Interviewer: The target is a bacterial PIN domain-containing protein: MKIPVIDGSNYFKGMLLLVRKDNKISEPEHVIITRIGKALGFEKGFIEDAINEIIGNKYISEEPPVFSSNELAEKFIKDGLVLASSDKQIHPHEEEWLLTVAAVNKIESSWYFNEKKSLLQMKCHTIHLDADDLDVRY

The starting nanobody, numbered sequentially along its chain, is: QVQLVESGGGLVRPGGSLRLSCAASGSTFSINFYGWYRQAPGKQRELVARIAKSGRLYYADSVKGRFTISRDNAKNAVYLQMNSLKPEDTAVYYCNAIDTEEDERDYWGQGTQVTVSS

Predicted structure:
């Protein structure tokens, strides 16, 4: 799926904002968000700098991303659910973020709850990231 | 299991103010979000403001600085203070509640009309 640069940037920033809590990101979350950043075409150094900036900078805007298509927004929420559930539970602040992103992209909360249920019912599987299907147009 | 009833809509001139109220009843303990949506004729329904149990707030860019959402947990009530109203704010306004714990679903009020016209 080919996407504009602004959508790719919003996708990555939105994932960083999803997992930011008390100035730290867990190791499972760090692995997944690094993989997302690489799939979006970001260099390793930029990914690490962005992670450190989001942790240490209270003044970063927390606006939920609005994507150019509902399909892209759905991919974001699916990857967000994978990222948020990496420690086996989705925390309330992560759910608040994902439900707000769904709403601003005109995605029904019923769709979100169905995807959440599907993800949490999956048994030992290879983690699939929808970001791997994206091709950022530079 | 949750019922939402809006009130406070009406006709107002540009620059005026209205305060919308939403009374929630039923099994409200597991409601994590209350929100206000609006739908103008021929347009999709859009989120205007949302308040989480945590106190986290969201406002659409078109209403930032003019609208304020608040909740009163003791009264099971949600409010939308709308100041500096513009003709483009004309819409049916819906109260929304999301249960994230027991039922994992949302609930909607029937809507209240807000008309901003000279």
């Amino acid at each position: 799926m080919k996407i504009p640069v602004i959508d790719g940037s919003n996708y990555f920033k939105g994932m960083l904002l999803l997992v930011r809590k008390d100035n730290k990101i867990s190791e499972p979350e760090h692995v997944i968000i690094t993989r997302i950043g690489k799939a979006l075409g970001f260099e390793k150094g930029f990914i690490e700098d962005a992670i450190n900036e989001i942790i240490g900078n209270k003044y970063i805007s927390e606006e939920p991303p609005v994507f150019s298509s509902n399909e892209l927004a759905e991919k974001f929420i699916k990857d967000g659910l994978v990222l948020a559930s990496s420690d086996k539970q989705i925390h309330p602040h992560e759910e608040e973020w994902l439900l707000t992103v769904a709403a601003v992209n005109k995605i029904e909360s019923s769709w979100y709850f169905n995807e959440k249920k599907s993800l949490l019912q999956m048994k030992c599987h290879t983690i699939h990231l929808d970001a791997d299907d994206l091709d950022v147009r530079y | 299991q949750v019922q939402l009833v809006e009130s406070g809509g009406g006709l107002v001139r540009p620059g005026g103010s209205l305060r919308l109220s939403c009374a929630a009843s039923g099994s409200t303990f597991s409601i994590n979000f209350y929100g206000w949506y609006r739908q103008a004729p021929g347009k999709q329904r859009e989120l205007v403001a949302r308040i989480a149990k945590s106190g986290r707030l969201y406002y659409a860019d078109s209403v930032k600085g003019r609208f304020t959402i608040s909740r009163d947990n003791a009264k099971n009530a949600v409010y939308l203070q709308m100041n500096s109203l513009k003709p483009e704010d004309t819409a049916v306004y819906y109260c929304n509640a999301i249960d994230t714990e027991e039922d994992e679903r949302d609930y909607w009020g029937q809507g209240t009309q807000v008309t901003v016209s000279s």

All structures, and all verdicts on whether binding rises, falls or holds, are computed rather than measured.

What happens with Phe33→Leu in CDR1 and Ile98→Trp in CDR3?

Designer: Phe33 rests on the target's Glu96 and Leu99, and Ile98 on its Phe113. Predicted affinity increases, making this variant the running best. Leu33 keeps both contacts, while Trp98 spans target Glu95, Glu96, Leu99 and Phe113. The broad ring plausibly buries more hydrophobic surface, though either mutation could contribute.

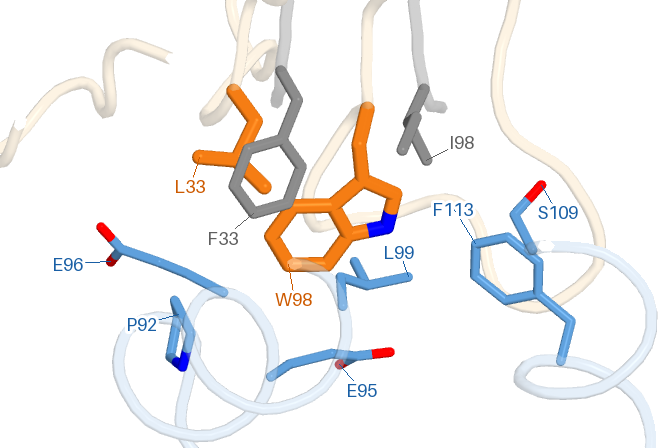
Ile98→Trp and Phe33→Leu near target Glu96, Leu99 and Phe113, with old side chains gray, new ones orange and target residues blue. Each close-up shows one of several predicted models, with close polar atoms joined by dashes; the description keeps to bonds found in a majority of the models.

Interviewer: How about Leu33→Phe with Tyr58→Phe in CDR2?

Designer: Leu33 touches target Glu96 and Leu99, while Tyr58 lies against target Pro64 and Val104. Predicted binding is sharply reduced. The variant finds no reliable placement on the target, so there are no contacts to explain why.

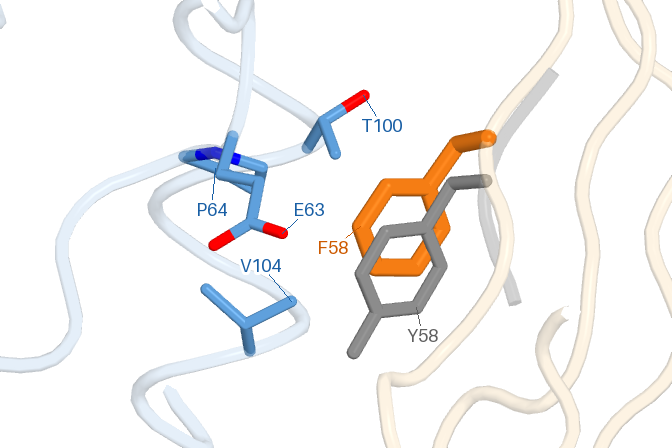
Tyr58→Phe near target Pro64 and Val104.

Interviewer: And Leu33→Met with Tyr58→Lys?

Designer: These replace the same leucine by target Leu99 and the same ring on target Pro64 and Val104. This is a much poorer predicted binder, again with an uncertain pose. A charged lysine may suit that nonpolar patch badly, but the methionine could also be responsible.

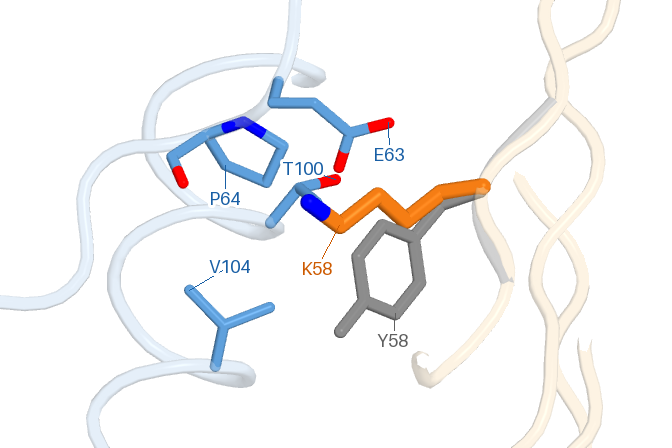
Tyr58→Lys near target Pro64 and Val104, with the variant overlaid on the earlier pose.

Interviewer: What do the binder's Arg50→Leu and Thr100→Ala do?

Designer: Arg50, in CDR2, hydrogen-bonds to the target's Leu99 backbone and Thr100. The binder's own Thr100, in CDR3, touches target Pro92. Predicted binding is improved, and both mutations join the running best. Leu50 sits against target Thr100, Ala100 retains the Pro92 contact, and binder Leu47 gains target Val104. Burying leucine against this helix may cost less than burying a charge, although the two mutations are not separated.

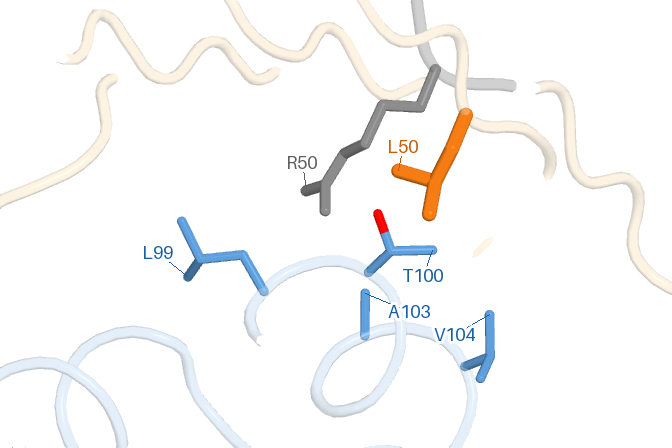
Arg50→Leu near target Leu99, Thr100, Ala103 and Val104.

Interviewer: What about Asp103→Glu in CDR3?

Designer: Asp103 has no lasting contact with the target. Predicted binding is essentially unchanged, so the running best stands. Glu103 makes a backbone hydrogen bond to target Lys116, but the longer side chain apparently adds little.

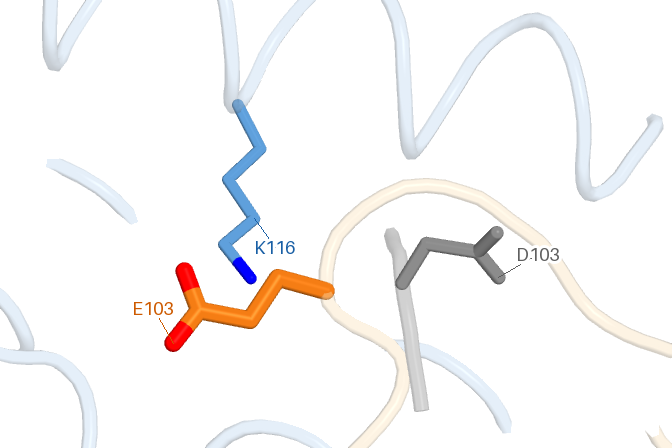
Asp103→Glu near target Lys116, with the old binder overlaid on the new pose.

Interviewer: How does Ala52→Phe in CDR2 fare?

Designer: Ala52 sits against target Glu96. With phenylalanine, predicted affinity decreases. The ring also reaches target Leu99, but the binder shifts. Its Arg56 gains a hydrogen bond to target His93 while losing a salt bridge to target Glu62 and contact with target Trp97. The space probably suits a small residue.

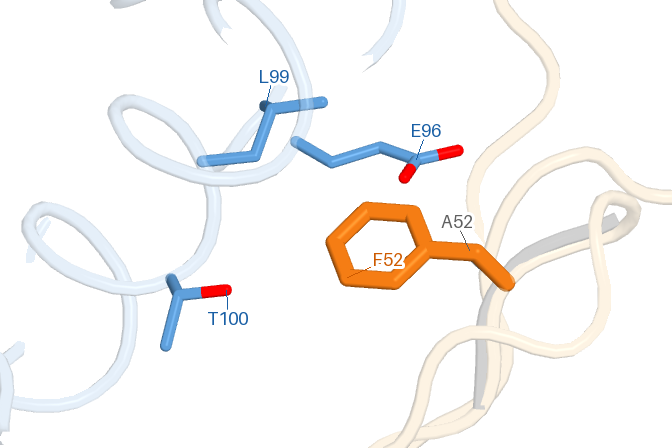
Ala52→Phe near target Glu96 and Leu99, with the old binder overlaid on the new pose.

Interviewer: Suppose Asn32→Leu in CDR1 comes with Leu50→Arg?

Designer: Asn32 only grazes target Pro92 and Glu96, and Leu50 contacts target Thr100. Predicted affinity decreases steeply. Leu32 covers target Pro92, Glu95 and Glu96, and Arg50 regains its bond to the target's Leu99 backbone, but binder Leu47 loses target Val104. Since the earlier removal of arginine accompanied a gain, its return is the likelier cause.

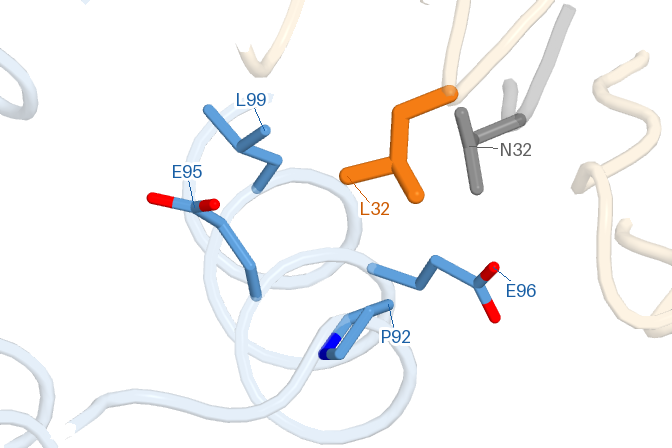
Asn32→Leu near target Pro92, Glu95, Glu96 and Leu99.

Interviewer: What comes of Leu33→Tyr with Tyr58→Leu?

Designer: In the running best, Leu33 lightly brushes target Glu96, Leu99 and Thr100, while Tyr58 still covers target Pro64 and Val104. The result is a far poorer predicted binder with no trustworthy pose. Crowding at 33 or losing the ring at 58 might be responsible, but no contacts are available to decide.

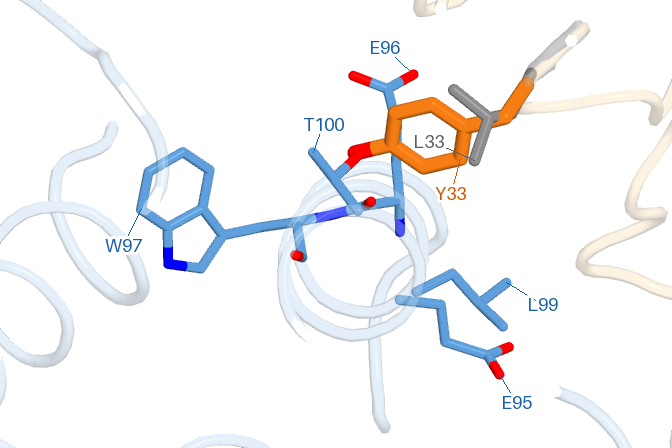
Leu33→Tyr near target Glu96, Leu99 and Thr100, with the variant overlaid on the earlier pose.

Interviewer: And Leu33→Phe with Tyr58→Phe, now that the binder carries Leu50 and Ala100?

Designer: The starting contacts are those just described. Predicted binding is reduced. The binder settles in a shifted position, with Phe33 on target Leu99 and Ala103, and Phe58 on target Pro64, Val66 and Val104. Binder Trp98 loses target Glu95, Glu96 and Phe113. Phe33 is accommodated in the starting design, so perhaps it competes for room with Trp98, though the missing hydroxyl at 58 could matter too.

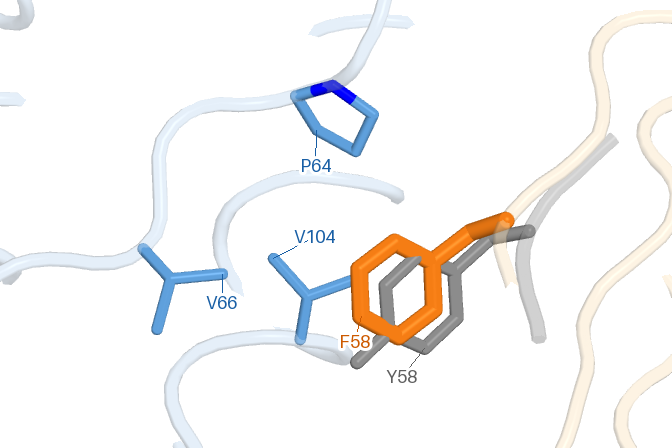
Tyr58→Phe near target Pro64, Val66 and Val104.

Interviewer: What does Ser54→Ala in CDR2 do?

Designer: Ser54 hydrogen-bonds to target Glu96. Predicted affinity holds about level, and the serine stays. Ala54 makes no persistent contact, which suggests the bond is worth little, perhaps because water can replace it.

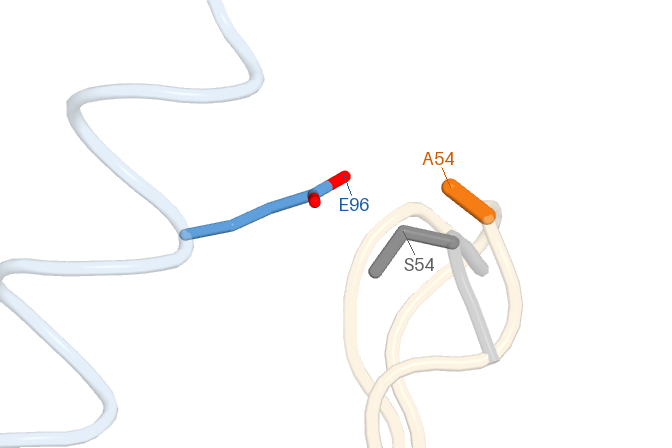
Ser54→Ala near target Glu96.

Interviewer: How about Arg56→Tyr with Tyr58→Gln, both in CDR2?

Designer: Arg56 forms salt bridges with target Glu62 and Glu96 and leans on target Trp97, while Tyr58 covers target Pro64 and Val104. This variant is a poorer predicted binder. Tyr56 merely skims target Glu62, Pro64 and Thr100, and Gln58 keeps the old ring's partners. Either the lost salt bridges or a polar amide on a nonpolar patch could explain it.

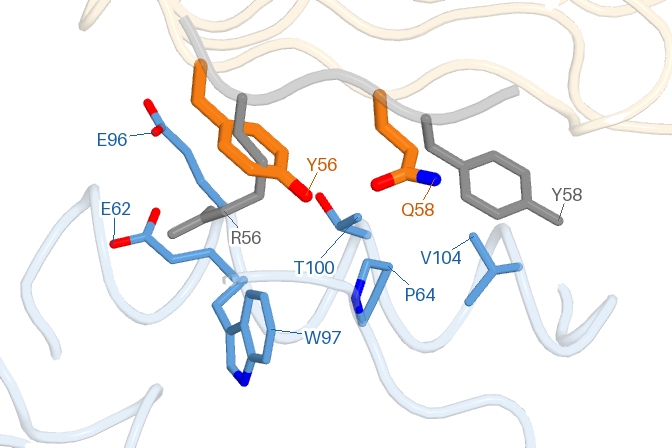
Arg56→Tyr and Tyr58→Gln near target Glu62, Pro64, Trp97 and Val104.

Interviewer: And if Arg56→Tyr comes with Leu50→Ile?

Designer: Arg56 has those same salt bridges, and Leu50 touches target Thr100. Predicted binding is about the same, so neither mutation is kept. Ile50 preserves its contact, while Tyr56 lies against target Glu62 and Trp97 and hydrogen-bonds to the Glu62 backbone. The salt bridges seem replaceable, which points toward Gln58 as the previous variant's weakness.

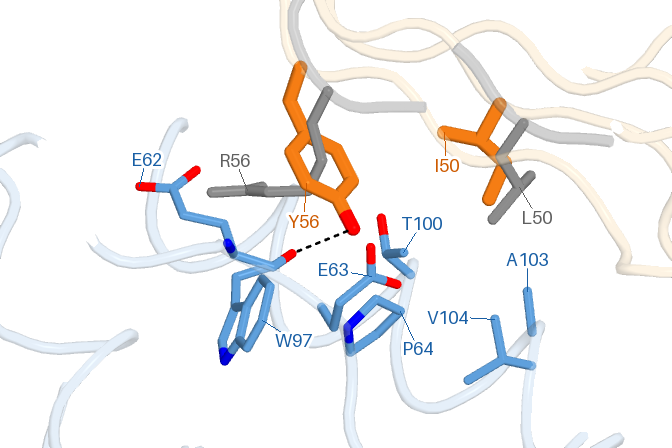
Arg56→Tyr and Leu50→Ile near target Glu62, Trp97 and Thr100.

Interviewer: What about Asn32→Leu alone?

Designer: Asn32 has only its faint contact with target Pro92 and Glu96. Predicted affinity increases, and this becomes the running best. Leu32 nestles against target Pro92, Glu95, Glu96 and Leu99, probably burying the proline, the leucine and the glutamates' carbon stems. Binder Trp98 gives up those glutamates and gains target Ser109. This result also implicates Arg50 in the earlier steep drop with Leu32.

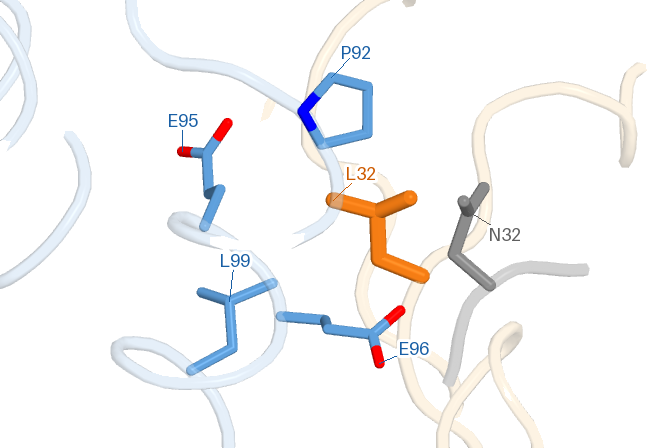
Asn32→Leu beside target Pro92, Glu95, Glu96 and Leu99.

Interviewer: What follows from Trp98→Phe and Arg105→Leu in CDR3?

Designer: Trp98 now contacts target Leu99, Ser109, Tyr112 and Phe113, whereas Arg105 hardly reaches Phe113. Predicted binding is reduced. Phe98 keeps target Leu99 and Ser109 but loses both aromatic partners, and Leu105 stays marginal. The smaller ring is the likely cause, though it is not tested alone.

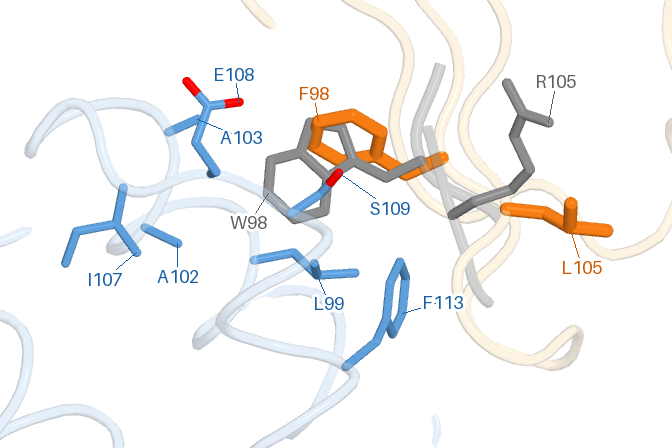
Trp98→Phe and Arg105→Leu near target Leu99, Ser109 and Phe113.

Interviewer: And Tyr58→Trp?

Designer: Tyr58 rests on target Pro64 and Val104. Predicted affinity shows no real change, so tyrosine remains. Trp58 covers the same residues, suggesting that this patch accepts a larger ring without rewarding it.

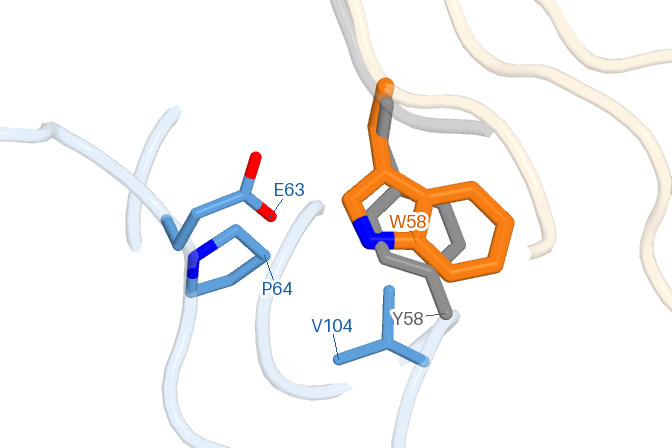
Tyr58→Trp near target Pro64 and Val104.

Interviewer: Which design is best overall?

Designer: The one carrying Asn32→Leu, Phe33→Leu, Arg50→Leu, Ile98→Trp and Thr100→Ala. It is a far better predicted binder than the start, and its interface is modelled with confidence.

Its sequence is: QVQLVESGGGLVRPGGSLRLSCAASGSTFSILLYGWYRQAPGKQRELVALIAKSGRLYYADSVKGRFTISRDNAKNAVYLQMNSLKPEDTAVYYCNAWDAEEDERDYWGQGTQVTVSS

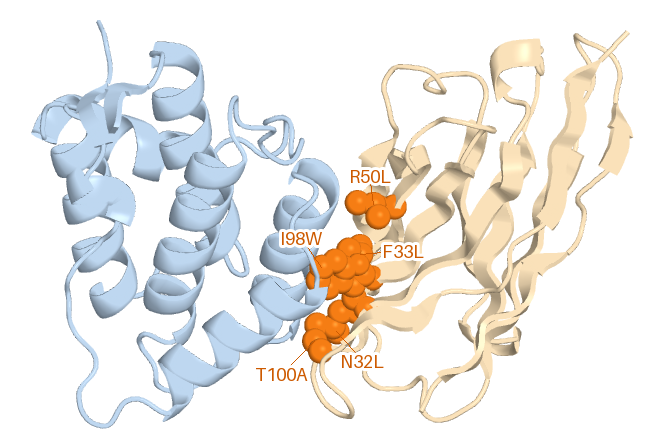
The final complex, with the target pale blue, the binder pale orange and the side chains that differ from the start as orange spheres.

Interviewer: What does this target want from a binder?

Designer: The predictions favor nonpolar side chains along the target helix running from Pro92 to Val104. Leucine at binder position 32 has the clearest support, alongside leucine at 33 and leucine or isoleucine at 50. They also favor tryptophan at 98, reaching from target Leu99 to Tyr112 and Phe113, a small residue at 52, and tyrosine or tryptophan at 58 over target Pro64 and Val104.

Polar contacts complete the interface: binder Arg56 with target Glu62, binder Glu104 with target Lys116, and binder Asp106 with target Ser109. The latter two are never varied, while binder positions 54, 56 and 103 tolerate some change.

The predictions argue against arginine at 50 and bulk at 52. Larger residues at 33, a smaller ring at 98 and non-aromatic residues at 58 also look best avoided, though that evidence comes only from paired mutations.